Redesigning a minibinder against cytochrome c

The binder covers a mostly helical surface of the target, edged by loops. Leucine, valine and alanine make much of it greasy, threonines add small polar spots, and a lysine and a glutamate supply opposite charges. The target is a cytochrome c from Bradyrhizobium, one of a family of haem proteins best known for carrying electrons.

Target sequence: MKLRGYSVALLMVCSLAPLAIAQSGQSNLNASPTNEQYVPRLGDIMIAVQTRHIKLWFAGKAQNWDLAAYELRQLKAGLLEAALLYEGIPVSNVTTMTKPVQSISDAIDAKDGKRFAKAVGELTDGCNSCHQTMQRGFVVIQTPTAGPFGDRSFAPSKKP
Starting minibinder, 82 residues: MKKLKKRIAKKLIEIYEFSMANDNLDFSEFVLKLFYKKFPKLFKKHGIEDLKEKDIRKAFKSGDKEAMEEYLKLMKKIAKKQ

Predicted starting complex, target first:
Amino acid sequence: MKLRGYSVALLMVCSLAPLAIAQSGQSNLNASPTNEQYVPRLGDIMIAVQTRHIKLWFAGKAQNWDLAAYELRQLKAGLLEAALLYEGIPVSNVTTMTKPVQSISDAIDAKDGKRFAKAVGELTDGCNSCHQTMQRGFVVIQTPTAGPFGDRSFAPSKKP
Amino acid sequence: MKKLKKRIAKKLIEIYEFSMANDNLDFSEFVLKLFYKKFPKLFKKHGIEDLKEKDIRKAFKSGDKEAMEEYLKLMKKIAKKQ
Repeated sequence: MKLRGYSVALLMVCSLAPLAIAQSGQSNLNASPTNEQYVPRLGDIMIAVQTRHIKLWFAGKAQNWDLAAYELRQLKAGLLEAALLYEGIPVSNVTTMTKPVQSISDAIDAKDGKRFAKAVGELTDGCNSCHQTMQRGFVVIQTPTAGPFGDRSFAPSKKP
Repeated sequence: MKKLKKRIAKKLIEIYEFSMANDNLDFSEFVLKLFYKKFPKLFKKHGIEDLKEKDIRKAFKSGDKEAMEEYLKLMKKIAKKQ
């Protein structure tokens, strides 16, 4: 009685699962079944701008000037997005509201916390002036007293 | 989206012009860079194949008003051909 068959099964590595959905090349990321175009609501853009205003303030208070410069760029992008998508926002309101941007940028370059705080205060006044002229005067922005980012460090990072 | 592109181009030019008049050079530089990113093919048609970011930064950091006015004229020319 001779008994022992060896099955040498060559273990094929399981086929690569092509489960990765490449989003590259998708042209219509915000499409809906009834509307092929989507624009963010102005209120949603302003939430993002408000977030950047808060982060800008605390970055400067922590003397994290790289983060402050980054948040200023993001704030500019949000303000510009609102103005470009919403024709009803006058150009003069945008340019007047952004006058302190130069002062903030200069304070960041000088690493000057006092000039920075003053210039962010002027930007904040610009936010409120625009809200008033757009009949949104009940929306009042102040320089932040506290931030909602309990999981965020604003301290300057160590140099790489 | 051609109508939207024309509206965006016109408004970006107005914002750039007013921002420069207010000496907000940082915001003016930001607007110019965005305009180039939105309309790169039109810049190629005017013999500006690549608008170098370092040249823009140098012009705005040095306060080169002649360069800033030339950028404005270029944007206006490009917007008319939309």

No structure or outcome here was measured: all are computed, each effect being judged by comparing how a structure prediction model rates the interfaces. The starting design is the first template. Its helix 1 lays I8, K11, L12, I15 and F18 along target residues L80, L84, V91 and T95, while its helix 2 brings F27, F30 and L34 to target residues K76, L80 and T98. Between them, binder N24 and D26 make polar contacts.

1. Problem: Binder F27 sits in helix 2. What does the edit F27Y, which adds a hydroxyl to the ring, do?
Solution: The variant is a poorer predicted binder than the template, which stays. F27 lies against target K76, V94 and T98; Y27 keeps all three and also reaches V101. The contacts therefore don't explain the loss.

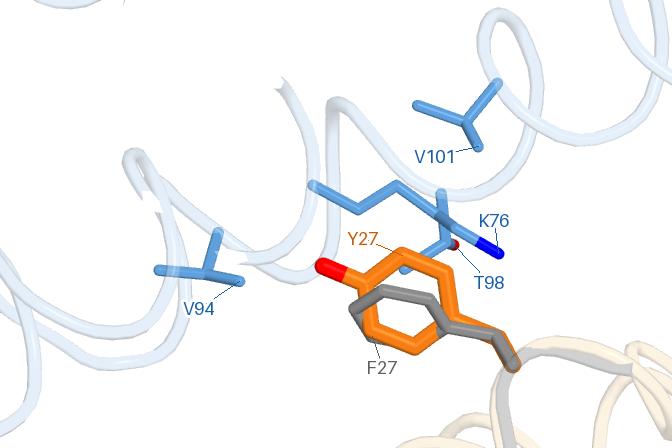
F27Y, with the old side chain in gray, the new one in orange and target residues K76, V94, T98 and V101 in blue. Here and below, any dashes link polar atoms that lie close in one sampled model; the text follows the consensus of the predictions, so the two can differ.

2. Problem: Three edits fall together in helix 1 of the binder: E14Y, I15V and N22Q. How does the trio compare with the template?
Solution: It is expected to hurt, and the template is kept. Y14 holds target V91 and adds T95, but V15 gives up L80 for T95, and Q22 loses a marginal touch on T95 and K99. The pose also shifts, costing the bonds from binder N24 to T98, L25 to Q102 and D26 to K76. The smaller side chain at 15 may fill the greasy surface less well, but the trio can't be separated.

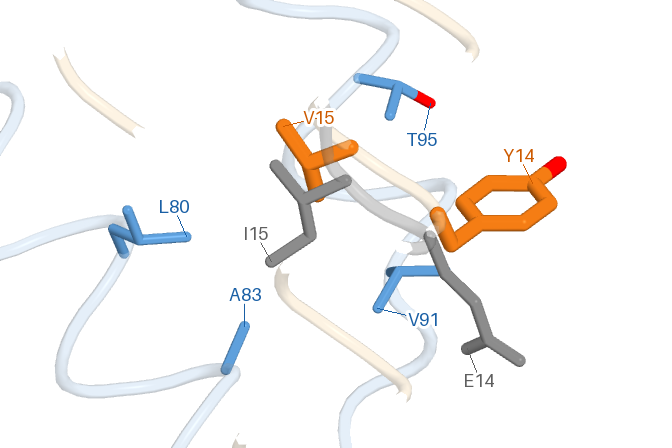
E14Y and I15V beside target residues L80, A83, V91 and T95.

3. Problem: D26 opens helix 2 of the binder, carrying a negative charge. What follows from the edit D26Y?
Solution: Predicted affinity decreases, so the template stands. D26 forms a salt bridge with target K76, hydrogen-bonds to S105 and uses its backbone to bond Q102. Y26 still hydrogen-bonds to K76 and keeps the Q102 bond, while lying against L72, K76, V101 and S105. The charge pairing is gone and the pose moves; the bulk of the new ring is a possible cause.

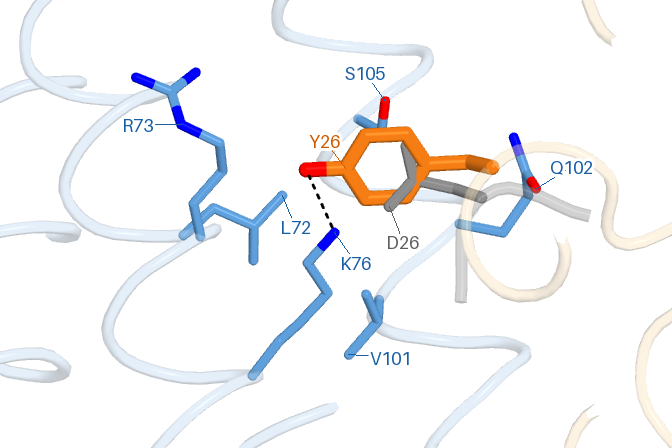
D26Y beside target residues L72, R73, K76, V101, Q102 and S105.

4. Problem: F18 lies toward the end of helix 1 in the binder. Can the edit F18R put a long, charged chain there?
Solution: The edit is predicted to be neutral, and the template doesn't change. Both F18 and R18 lie against target V91 and T95, and binder F30 gains a contact with R73. Arginine's long chain probably replaces enough of the ring's contact to break even.

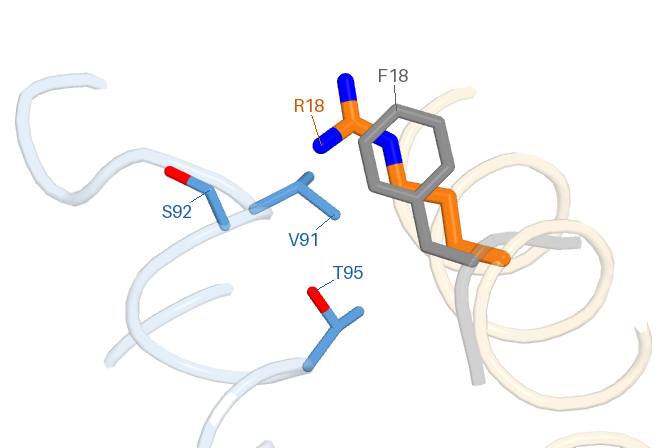
F18R beside target residues V91, S92 and T95.

5. Problem: One variant joins K11E in helix 1 with L25F and F27M in helix 2. What happens when all three binder positions change?
Solution: The variant underperforms the template by a wide margin in silico and is dropped. K11 bonds through its side chain to the backbone of target A83, Y86 and I89, and rests on L84 and V91; L25 bonds Q102 through its backbone, and F27 meets K76, V94 and T98. The model finds no reliable placement for the variant, so no new contacts can be read. Reversing the charge at 11, close to target E87, is a plausible cause, but the edits were not tested apart.

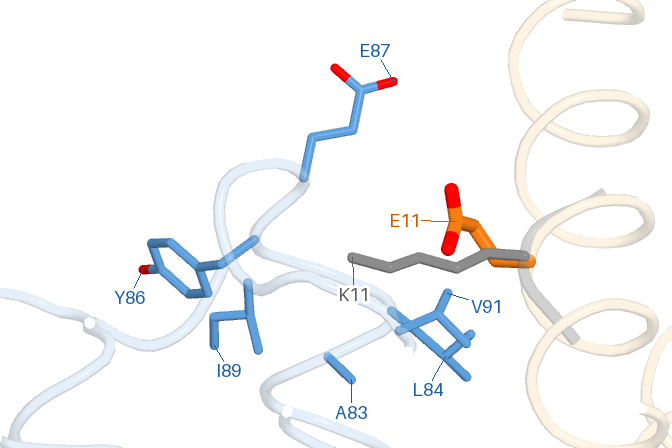
K11E, with the variant laid onto the earlier design's pose, beside target residues A83, L84, Y86, E87, I89 and V91.

6. Problem: Binder position 26 comes up again with D26Q, which removes the charge and lengthens the side chain. Is the template matched?
Solution: No, this is a poorer predicted binder, and the template remains. Q26 keeps its backbone bond to target Q102 and its bond to S105, and adds one to D109, but D26's salt bridge with K76 disappears. Binder F27 also loses V94. Losing all contact with K76 probably matters here.

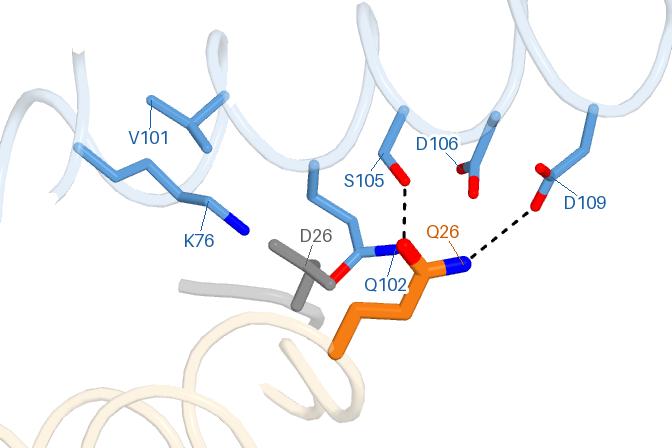
D26Q beside target residues K76, V101, Q102, S105, D106 and D109.

7. Problem: I15 is in the middle of helix 1 of the binder. What does the single edit I15T do?
Solution: It is predicted to be deleterious, and the template is retained. I15 spans target L80 and V91, whereas T15 reaches only V91. The pose shifts, and binder E14, N24 and L25 lose their contacts with V91, T98 and Q102. Threonine is smaller and more polar than isoleucine, which likely suits this greasy spot less.

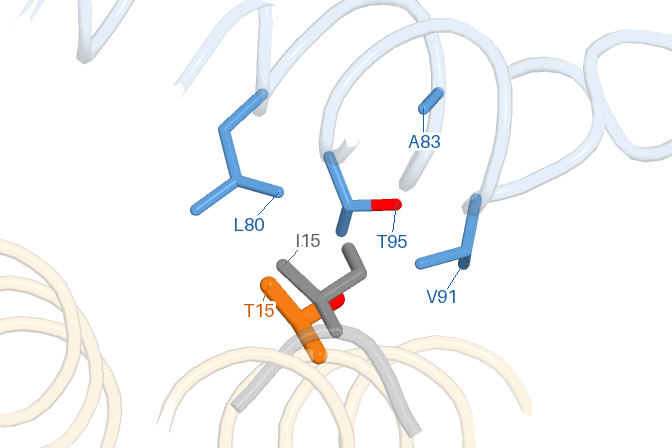
I15T beside target residues L80, A83, V91 and T95.

8. Problem: Binder edits D23G in a loop, D26N in helix 2 and H46N in helix 3 arrive together. What is their joint effect?
Solution: Predicted affinity stays about level, and the template is not replaced. G23 touches target Q102 as slightly as D23 did, and position 46 has no steady contact before or after. N26 swaps the salt bridge for a hydrogen bond to K76 and keeps its links to Q102 and S105. Holding K76 without a charge may be enough, though the edits came as a set.

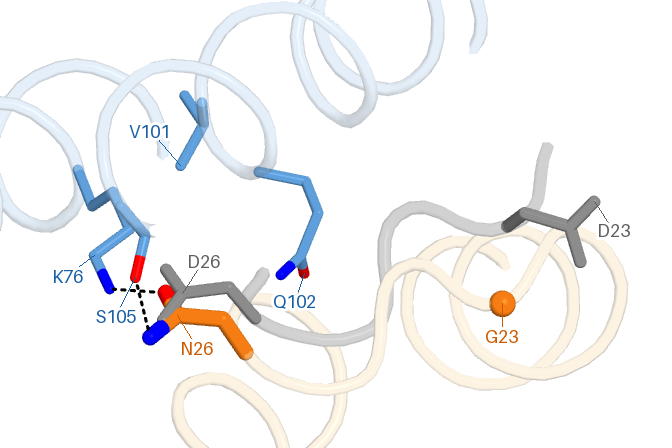
D23G and D26N beside target residues K76, V101, Q102 and S105.

9. Problem: K11R and L12F in helix 1 are combined with F30Y in helix 2. How does this binder variant fare?
Solution: It outperforms the template in silico, and all three edits are carried forward in the new template. R11 keeps its side-chain bonds to the backbone of target A83 and I89, loses the one to Y86, and now meets E87 as well as L84. F12 holds L84 but not L80; Y30 holds K76 and L80 but not A77. Contacts from binder I8, L25 and D26 are lost too. Arginine's positive charge beside E87 may help, but credit belongs to the set.

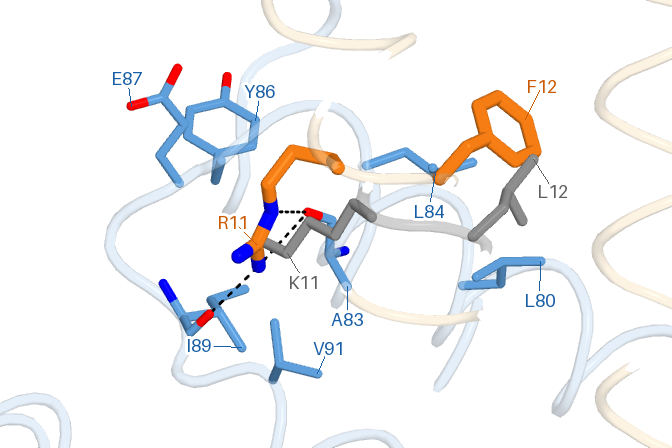
K11R and L12F beside target residues L80, A83, L84, Y86, E87, I89 and V91.

10. Problem: Binder position 11 now holds arginine. What does R11I, a greasy replacement, do by itself?
Solution: Predicted affinity decreases sharply, and the template holds. R11 bonds to the backbone of target A83 and I89 and lies against L84 and E87; with I11 the model no longer gives a trustworthy pose. Isoleucine has neither the charge nor a side chain able to hydrogen-bond, a likely reason for the drop.

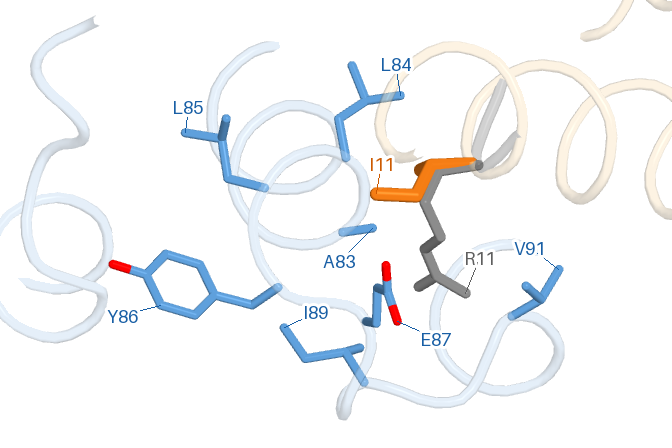
R11I, with the variant laid onto the earlier design's pose, beside target residues A83, L84, L85, Y86, E87, I89 and V91.

11. Problem: At binder position 15, what comes of I15R, a long charged chain in helix 1?
Solution: The edit is expected to hurt badly, so the template stays. I15 rests on target L80 and V91, and the model cannot place the variant with confidence. A charge facing this greasy pair is the probable difficulty.

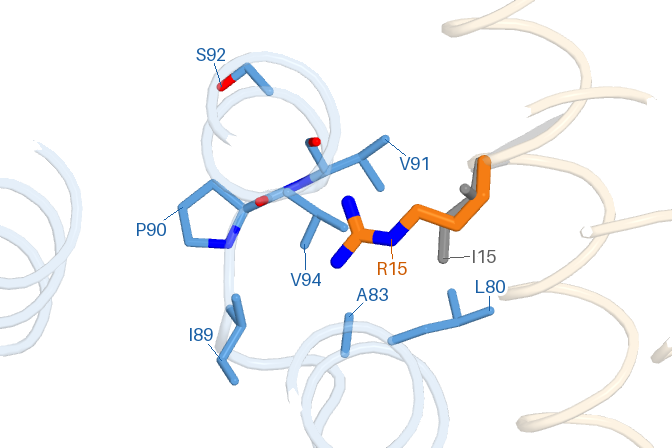
I15R, with the variant laid onto the earlier design's pose, beside target residues L80, A83, I89, P90, V91, S92 and V94.

12. Problem: R11S, F12S and Y30F alter the three binder positions that last entered the template. What does the combination do?
Solution: It is a much poorer predicted binder, and the template is kept. R11 serves target A83, I89, L84 and E87, F12 serves L84, and Y30 serves K76 and L80; the variant has no dependable pose to compare. Two short serines probably give up much of helix 1's reach, but the share of each edit is unknown.

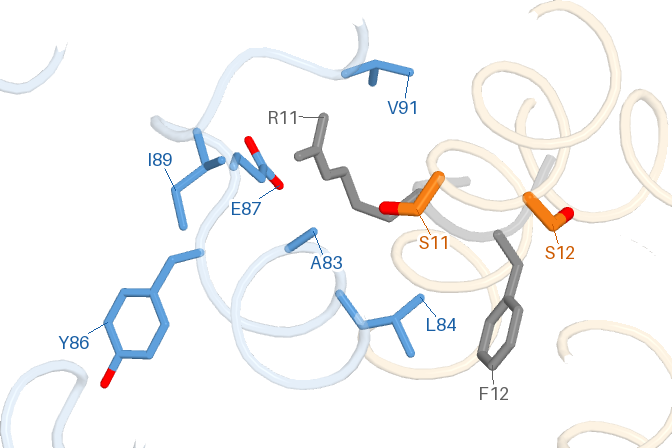
R11S and F12S, with the variant laid onto the earlier design's pose, beside target residues A83, L84, Y86, E87, I89 and V91.

13. Problem: M1Y at the binder's start, I15M in helix 1 and Y30D in helix 2 are made at once. Where does that leave the design?
Solution: Far behind the template, which stays: the set is predicted to be strongly deleterious. Y1 touches target E36 and adds Q37, M15 trades L80 for A83 while keeping V91, and D30 gains a salt bridge with K76 but loses L80. The pose shifts, with binder F27 and L34 now on L80 and F27 off K76. Contacts are both won and lost, so they don't account for so large a drop.

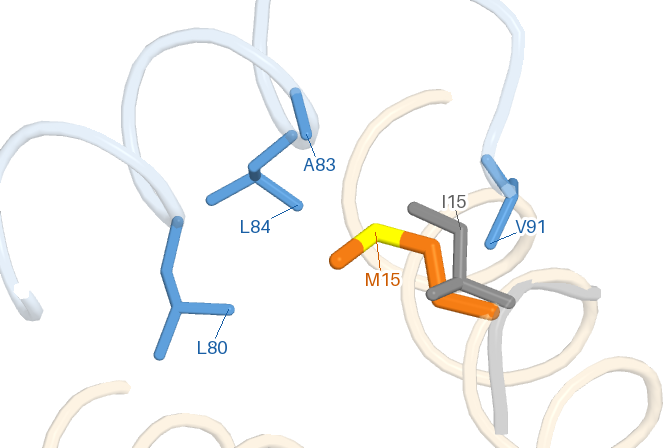
I15M, with the old binder laid onto the new pose, beside target residues L80, A83, L84 and V91.

14. Problem: F27Y returns, this time in a template with R11, F12 and Y30. Does the binder's new background matter?
Solution: Predicted affinity increases, and Y27 joins the template. F27 lies against target K76 and T98 here; Y27 keeps both and adds T95, while binder I15 loses L80. A polar hydroxyl may suit the two threonines, but the same edit fell short in the starting design, so its value seems to depend on its neighbors.

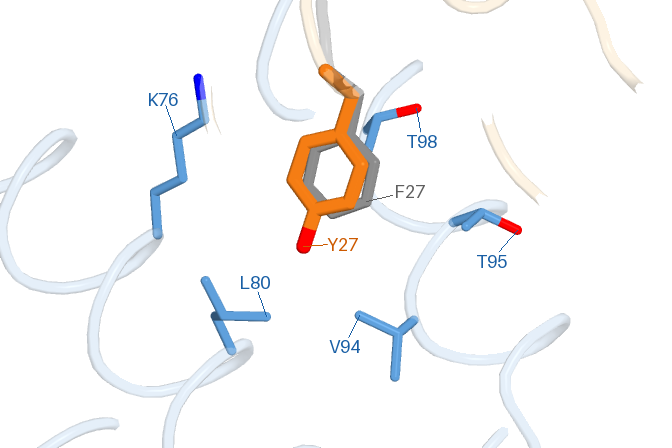
F27Y, with the old binder laid onto the new pose, beside target residues K76, L80, V94, T95 and T98.

15. Problem: What if binder position 27 loses its ring altogether, through Y27V?
Solution: The variant falls far short of the template in silico and is not adopted. Of Y27's contacts with target K76, T95 and T98, V27 keeps only T98. The pose shifts and binder Y30 leaves K76, although I15 gains A83 and L84 and D26 regains its salt bridge with K76. Valine is probably too small to cover what the ring covered.

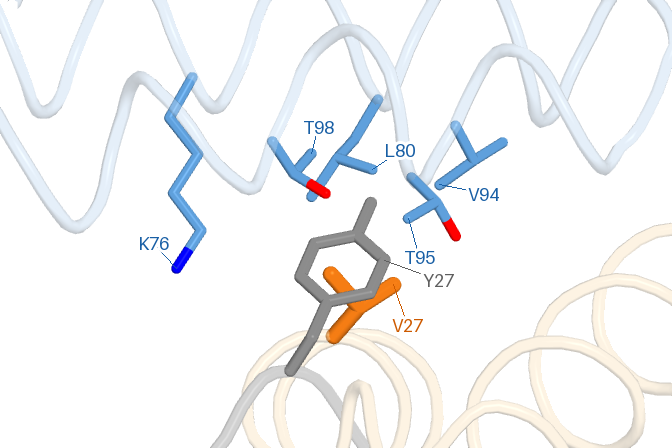
Y27V beside target residues K76, L80, V94, T95 and T98.

16. Problem: L4M and K5R near the start of helix 1 accompany Y27F in helix 2. Is the binder improved?
Solution: No, the trio is predicted to be deleterious, and the template is unchanged. F27 keeps target K76, T95 and T98 and adds V94, and binder R7 gains contact with E87. M4, however, only grazes Q37 and V39, where L4 rests firmly, and position 5 has no steady contact either way. The weaker hold at 4 or the missing hydroxyl at 27 could be to blame.

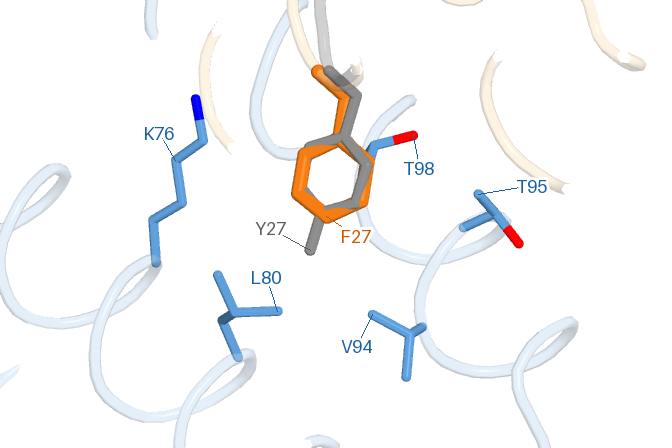
Y27F beside target residues K76, L80, V94, T95 and T98.

The best design overall is the template from paragraph 14, carrying K11R, L12F, F27Y and F30Y. It is predicted to be a far better binder than the starting design.

Final design: MKKLKKRIAKRFIEIYEFSMANDNLDYSEYVLKLFYKKFPKLFKKHGIEDLKEKDIRKAFKSGDKEAMEEYLKLMKKIAKKQ

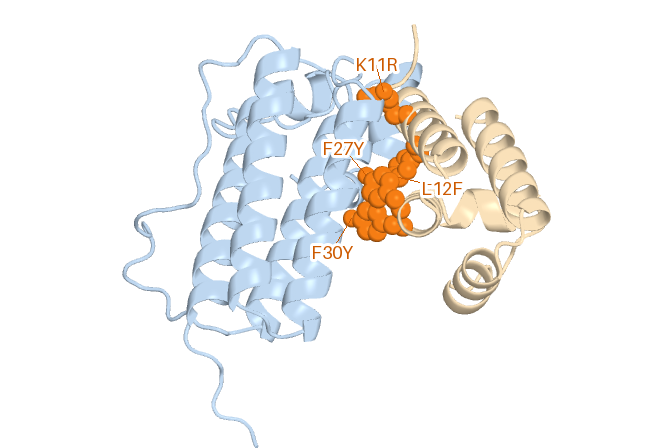
The whole final complex, with the target in pale blue, the binder in pale orange and the side chains that differ from the start as orange spheres.

What does this target want from a binder? The predictions favor a long, positively charged side chain at binder position 11, able to bond to the backbone of target A83 and I89 near E87. Arginine is in the best design; isoleucine alone fails badly, as do sets containing glutamate or serine. Position 15 favors isoleucine against V91: threonine and arginine each hurt, and sets with valine or methionine also lose. Position 27 favors an aromatic ring over K76 and T98, with tyrosine preferred only once R11, F12 and Y30 are present. F12 and Y30 belong to a successful set, but neither was tested alone. Position 18 tolerates either phenylalanine or arginine. At position 26, tyrosine and glutamine hurt in the starting design, while asparagine broke even within a set; the salt bridge to K76 is not essential, since the best design lacks it. Above all, the predictions advise against putting a charge at 15, removing the positive charge at 11 or shrinking the ring at 27.